The target was a bacterial acyl carrier protein, possibly a single domain of it. Its binding site combined a helical surface, where acidic and amide side chains lay beside hydrophobic ones, with the adjoining loops.

Target sequence: MKRNAERLRCLAAEREGESICDFARDFDTRQVDTWIVRAVYEQLQYHLADVSPAFPVRASDRLKEDLLLDDDDLDMDIAQEVEQRAGRSLDDTSTNPYFGKVKTVRDLVMFFQSQPK

Starting nanobody (VHH) sequence: QWQLVESGGGLVQAGGSLRLSCTASGRTISKDTMGWYRQTAGNEREWVAYIRSTGGANYADSVKGRFTISRDNAKNTVYLQMNSLKPEDTAVYYCAASRVRFVGGFLYREYLSWGQGTPVTVSS

Modelled complex:
């Protein structure tokens, strides 16, 4: 992963004290599987750990523009692990309402929520 | 081109065990998601299990607790240990290599190759 580490460290500092609980509040957990919410949050944190331990991710973060993740980060490390952890199949994504529209962390959560088990 | 070759199928009595192997030649599969699928005559191919490059595994409900997928990257091989076999497990078993792609907001699974299949028959 190639990132502007200083931008990300500044962002993490601005969010000091935020946790997965703050992240989860952006979702209606009666309608969104909490295993998906946790899987997305934790996999993004794992990927950002070399910049800031326990990076405080927000649902509104843009994957590329705010978290500076490239397509390889997203496919090889994050999406594949979330598929496994959340038990949601990526075998056919062409009918997913979020197909071609995944830009933010929220979009990623909602994409997986729309996939079958 | 590169290929996947399944082996280890055969005839077994209900309650028995078999271990399927899938070995790649011409490509190192250590970074790929490897999966097992099965198909009976006249039906669509059914997902059975997959294992990620990092070792995480997932299973279809119908085989959970009975089947175990594993990989040995040094041998460029993935395995399916099938225990407590039932007649309903009778099928041709296929190995597949795939990866998840994220390209410009599109998230999808790309299948890279499929094996030719190894038949498994479970007699009652």
């Amino acid at each position: 992963m190639k990132r502007n580490a200083e931008r990300l460290r500044c962002l993490a500092a601005e969010r000091e004290g935020e946790s997965i609980c703050d992240f989860a509040r952006d979702f209606d957990t009666r309608q969104v599987d909490t295993w998906i919410v946790r899987a997305v949050y934790e996999q993004l944190q794992y990927h950002l750990a070399d910049v800031s331990p326990a990076f405080p991710v927000r649902a509104s973060d843009r994957l590329k523009e705010d978290l500076l993740l490239d397509d390889d980060d997203l496919d090889m490390d994050i999406a594949q692990e979330v598929e496994q952890r959340a038990g949601r199949s990526l075998d056919d994504t062409s009918t997913n309402p979020y197909f071609g529209k995944v830009k933010t962390v929220r979009d990623l959560v909602m994409f997986f929520q729309s996939q079958p088990k | 081109q590169w290929q996947l070759v399944e082996s280890g199928g055969g005839l077994v009595q209900a309650g028995g065990s078999l271990r399927l192997s899938c070995t790649a030649s011409g490509r190192t599969i250590s970074k790929d998601t490897m999966g097992w699928y099965r198909q009976t005559a006249g039906n669509e191919r059914e997902w059975v299990a997959y294992i990620r490059s990092t070792g995480g595994a997932n299973y279809a409900d119908s085989v959970k607790g009975r089947f175990t997928i594993s990989r040995d990257n040094a041998k460029n091989t993935v395995y399916l240990q099938m225990n407590s076999l039932k007649p309903e497990d009778t099928a041709v078993y296929y190995c597949a290599a795939s990866r998840v792609r994220f390209v410009g907001g599109f998230l999808y699974r790309e299948y890279l190759s499929w094996g030719q299949g190894t038949p498994v028959t479970v007699s009652s």

Residues were numbered sequentially along each chain, not by an antibody scheme. All structures and all changes in binding were computational estimates, not measurements.

The starting binder relied mainly on CDR3, its third complementarity-determining loop. Its V100, F102, F106 and L107 supplied packing, while its R101 formed a salt bridge with target D75 and its R109 paired with target E83 and D91. Each round modified the incumbent, the best design so far, and was judged against it.

In round 1, the binder bearing L107V was predicted to underperform the incumbent. This CDR3 leucine had rested against target A79, F111 and F112, with its backbone hydrogen-bonded to target T93. The variant could not be placed reliably on the target. Valine is shorter and branches closer to the backbone, so it may have failed to reach the hydrophobic patch.

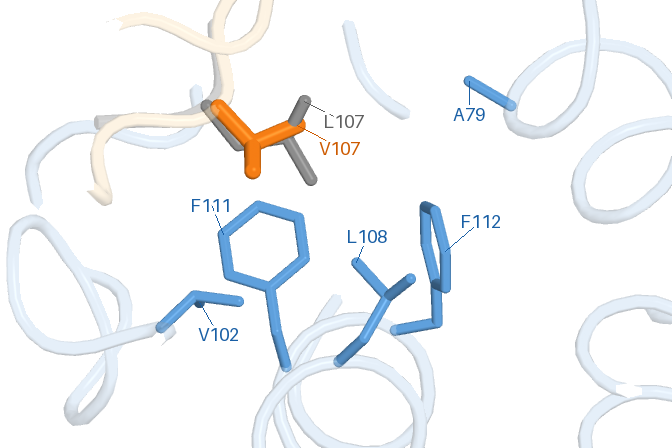
Binder substitution L107V is shown near target A79, F111 and F112, with the old side chain gray, the new one orange and target residues blue. The close-ups each come from a single predicted structure, whose polar contacts are dashed; the text goes by what most predictions agree on, which may be fewer bonds.

In round 2, the computed effect of Y108V on binding was detrimental. The CDR3 tyrosine had only grazed target L90, T93 and F99, and the variant had no dependable bound structure. Such light contacts did not explain the loss, although the ring may have supported the loop's shape.

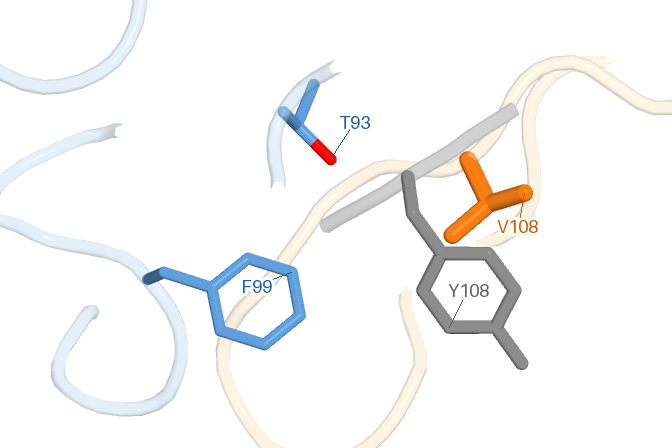
Binder substitution Y108V is shown with target T93 and F99.

In round 3, the G104R+Y111V variant's modelled grip on the target was looser than before. Both CDR3 positions had been peripheral, the glycine near target D71 and G100 and the tyrosine near target D91. No credible complex emerged, and the cost could not be assigned to either substitution alone.

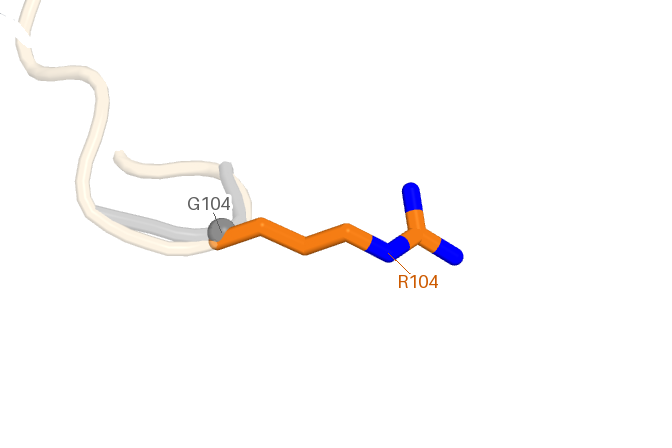
Binder substitution G104R is shown, with no target residue close enough to be drawn.

In round 4, binding was evaluated for L107F, which was predicted to hurt it. The leucine's fit against target A79, F111 and F112 gave way to an uncertain placement. Since smaller valine and larger phenylalanine both fared worse, this patch probably selected for shape as well as hydrophobicity.

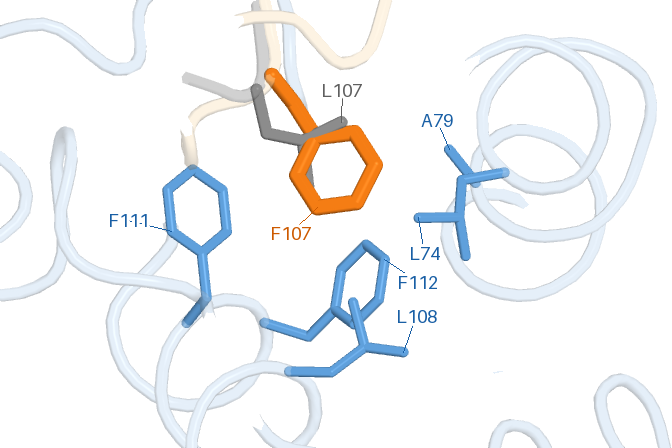
Binder substitution L107F is shown among target L74, A79, L108, F111 and F112.

In round 5, introducing R99L into the binder left its predicted affinity essentially unchanged. Arginine and leucine at this CDR3 position each merely brushed target Q80, suggesting that the charge contributed little. The substitution was not kept.

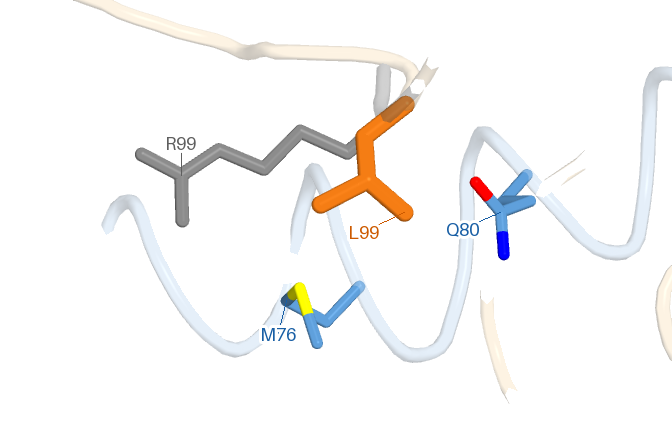
Binder substitution R99L is shown beside target M76 and Q80.

In round 6, the V100D variant was predicted to bind the target worse. The CDR3 valine had packed against target Q80 and L90, whereas the variant gave no trustworthy arrangement. A carboxylate is costly to strip of water, and here it may also have been repelled by target D75 and E83.

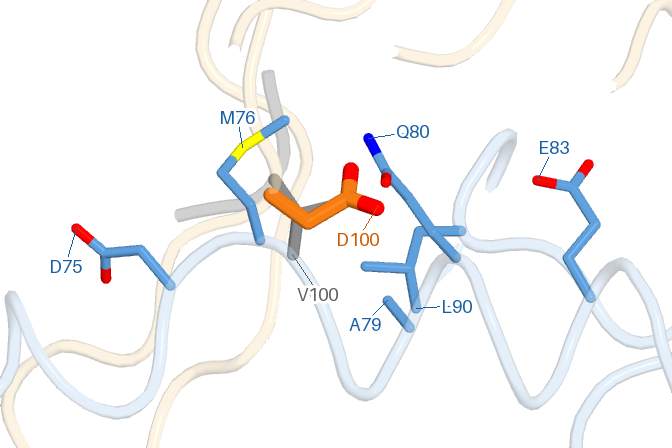
Binder substitution V100D is shown with target D75, Q80, E83 and L90.

In round 7, the binder bearing R52G+F102L performed like the incumbent in the calculations and was set aside. In CDR2, glycine gave up the arginine's packing against target Q84. In CDR3, leucine preserved the phenylalanine's contacts with target L74 and V102 and its backbone hydrogen bond to target D75, but no longer packed against that aspartate. Elsewhere, binder R101 and L107 gained packing with target D75 and L90, respectively, while binder R109 lost its packing with target D91. These gains and losses may have cancelled.

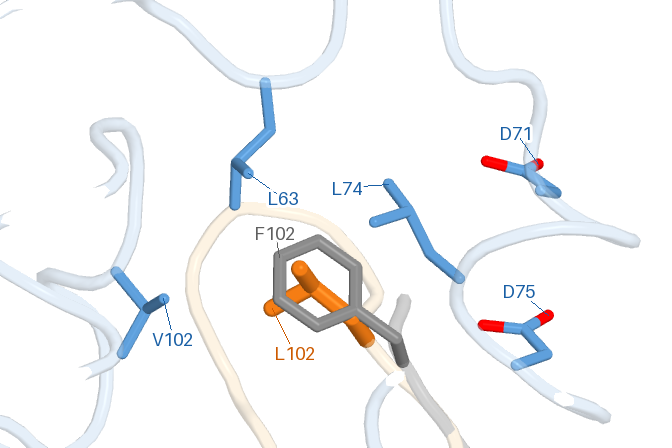
Binder substitution F102L is shown with target D71, L74, D75 and V102.

In round 8, the predicted effect of R99P+V100Y on binding was detrimental. The CDR3 arginine had scarcely met target Q80, but the neighboring valine had sat against target Q80 and L90. The variant's position was unresolved. Proline may have constrained the backbone, or tyrosine may have crowded the valine's space; the pair did not separate these possibilities.

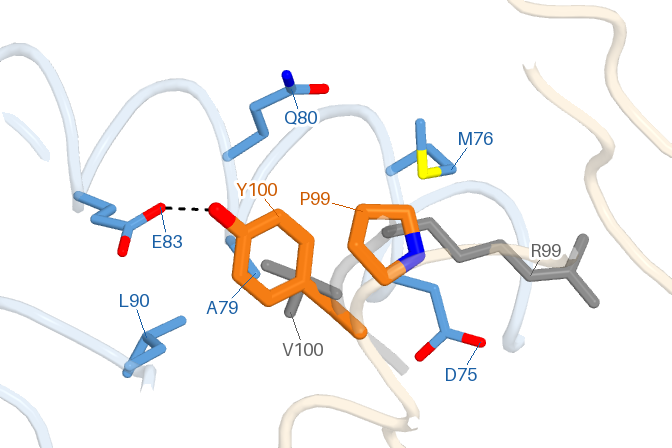
Binder substitutions R99P+V100Y are shown near target M76, A79, Q80 and L90.

In round 9, the V100S variant's grip was computed to be looser than the incumbent's. No reliable structure replaced the valine's packing with target Q80 and L90. Serine is small and uncharged, so charge repulsion could not account for both this result and that of V100D. Loss of nonpolar packing was the likelier common cause.

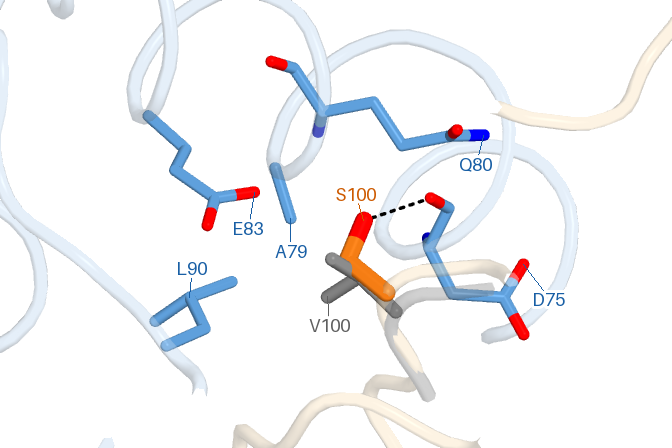
Binder substitution V100S is shown with target A79, Q80, E83 and L90.

In round 10, binding was evaluated for F102Y, which was predicted to help it, and this variant replaced the starting design as the incumbent. Tyrosine retained the phenylalanine's packing against target L74, D75 and V102, along with the backbone hydrogen bond to target D75. It added packing against target D71 and a hydrogen bond to the backbone of target V102. The extra hydroxyl apparently found a polar partner without disturbing the ring's fit.

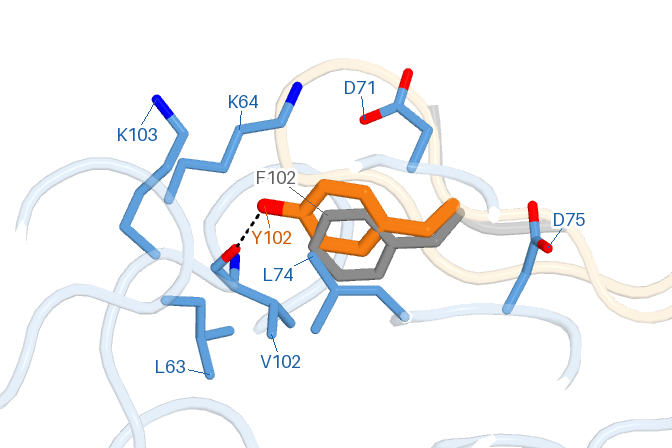
Binder substitution F102Y is shown among target D71, L74, D75 and V102.

In round 11, introducing T54Y left the binder's expected affinity about the same, and threonine was retained. In the incumbent, this CDR2 residue made only glancing contact with target E81, and tyrosine did no more than skim target M76 and E81. Binder R52 also lost a hydrogen bond to the backbone of target Q80. The larger ring seemed to find little to hold.

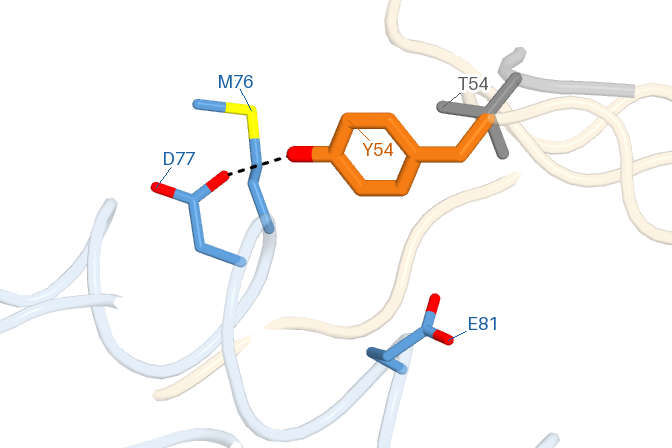
Binder substitution T54Y is shown near target M76, D77 and E81.

In round 12, the G56H+Y102H variant was predicted to bind the target far worse. Binder G56 in CDR2 had hardly touched target Q84, whereas binder Y102 had engaged target D71, L74, D75 and V102. The variant yielded no convincing complex. Exchanging that tyrosine for a smaller, more polar ring was a plausible cause, but a contribution from G56H could not be excluded.

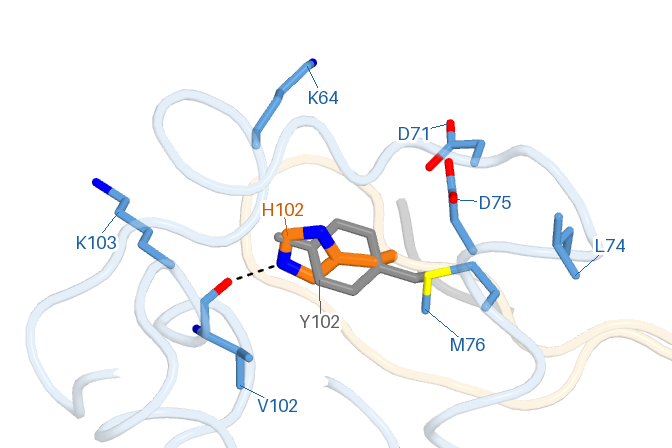
Binder substitution Y102H is shown with target D71, L74, D75 and V102.

In round 13, the binder bearing R52Y was predicted to outperform the incumbent, and the substitution was carried forward with F102Y. In the incumbent, the CDR2 arginine had formed a salt bridge with target E83, hydrogen-bonded to the backbone of target Q80, and both packed against and hydrogen-bonded to target Q84. Tyrosine instead lay against target E83 and Q84. Target D91 meanwhile gained hydrogen bonds from binder Y37 and Y111 and lost its salt bridge with binder R109. Exposed polar interactions compete with water, so a ring covering these side chains may have been worth more, although the rearrangement around target D91 could also have contributed.

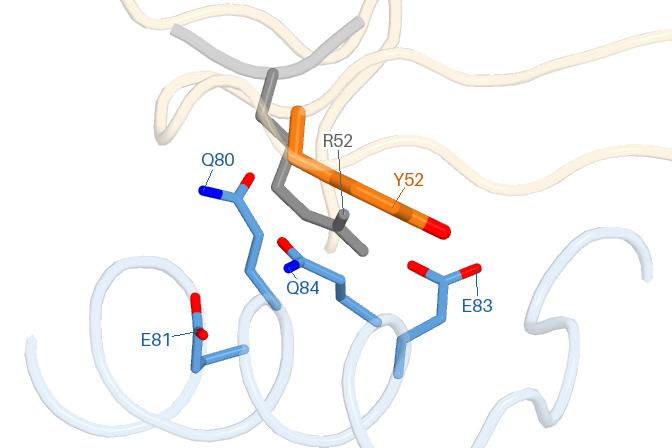
Binder substitution R52Y is shown beside target Q80, E81, E83 and Q84.

In round 14, the modelled effect of G104Q+G105L on binding was severely detrimental. In CDR3, binder G104 had lightly touched target G100 and K103, and binder G105 had made backbone-to-backbone hydrogen bonds with target K101 and V102. Glutamine now packed against target F99, and leucine against target L74, D75, V102, L108 and F111. The binder shifted, however: its V100 lost packing with target L90, and its Y102 lost both packing with target D71 and the backbone hydrogen bond to target D75. The added bulk apparently made new contacts at the expense of more valuable ones, and both glycines were kept.

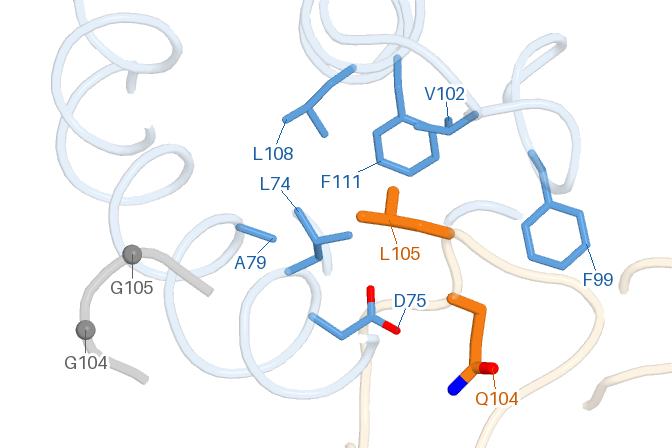
Binder substitutions G104Q+G105L are shown near target L74, D75, F99, V102 and F111, with the old binder laid onto the new pose.

In round 15, the S53N+F106Y variant's predicted grip was tighter than before, making it the incumbent. Asparagine in CDR2 maintained the serine's hydrogen bond to target Q80, and tyrosine in CDR3 maintained the phenylalanine's packing against target F99 and G100. The differences lay elsewhere: binder Y52 gained a hydrogen bond to target E83, binder N58 gained packing with target G87, and binder Y37 lost its hydrogen bond to target D91. The benefit may therefore have been indirect, and neither substitution could be credited alone.

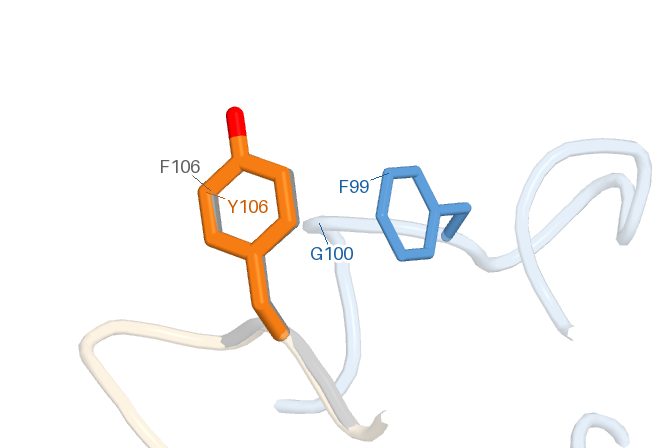
Binder substitution F106Y is shown with target F99 and G100.

The best design overall carried R52Y+S53N+F102Y+F106Y. It was predicted to bind far better than the starting nanobody, with moderate confidence in the modelled interface.

Final sequence: QWQLVESGGGLVQAGGSLRLSCTASGRTISKDTMGWYRQTAGNEREWVAYIYNTGGANYADSVKGRFTISRDNAKNTVYLQMNSLKPEDTAVYYCAASRVRYVGGYLYREYLSWGQGTPVTVSS

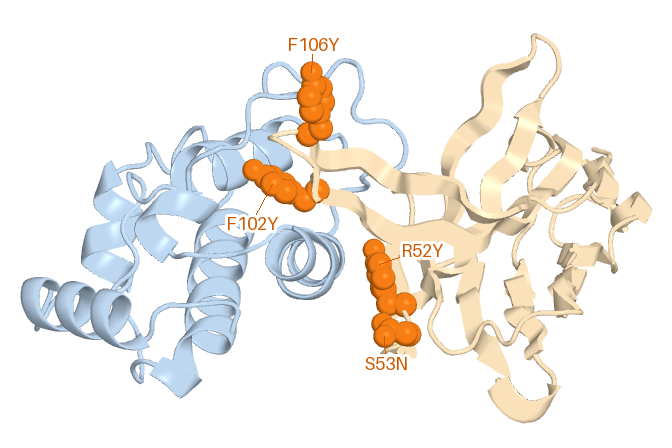
The whole final complex is shown with the target pale blue, the binder pale orange and the side chains that differ from the start as orange spheres.

Against this target, the predictions favored a CDR3 with closely fitted hydrophobic side chains: valine at binder position 100 against target L90, and leucine at 107 against target A79 and F111. They preferred tyrosine at binder position 102, where it combined packing with a hydrogen bond to the target backbone. An aromatic ring at binder position 106 covered target F99 and G100, binder G105 paired with the backbone of target K101 and V102, and binder R101 and R109 met the charges of target D75 and E83. In CDR2, the favored design placed tyrosine at 52 across target Q80, E83 and Q84, with a hydrogen-bonding side chain at 53. Binder W47, Y50 and Y111 extended the interface over the target loop around S89 and D91.

The predictions disfavored small polar or acidic residues at binder position 100, valine or phenylalanine at 107, and valine at 108. Paired substitutions also cautioned against histidine at binder position 102 and against adding bulk to the glycines at 104 and 105.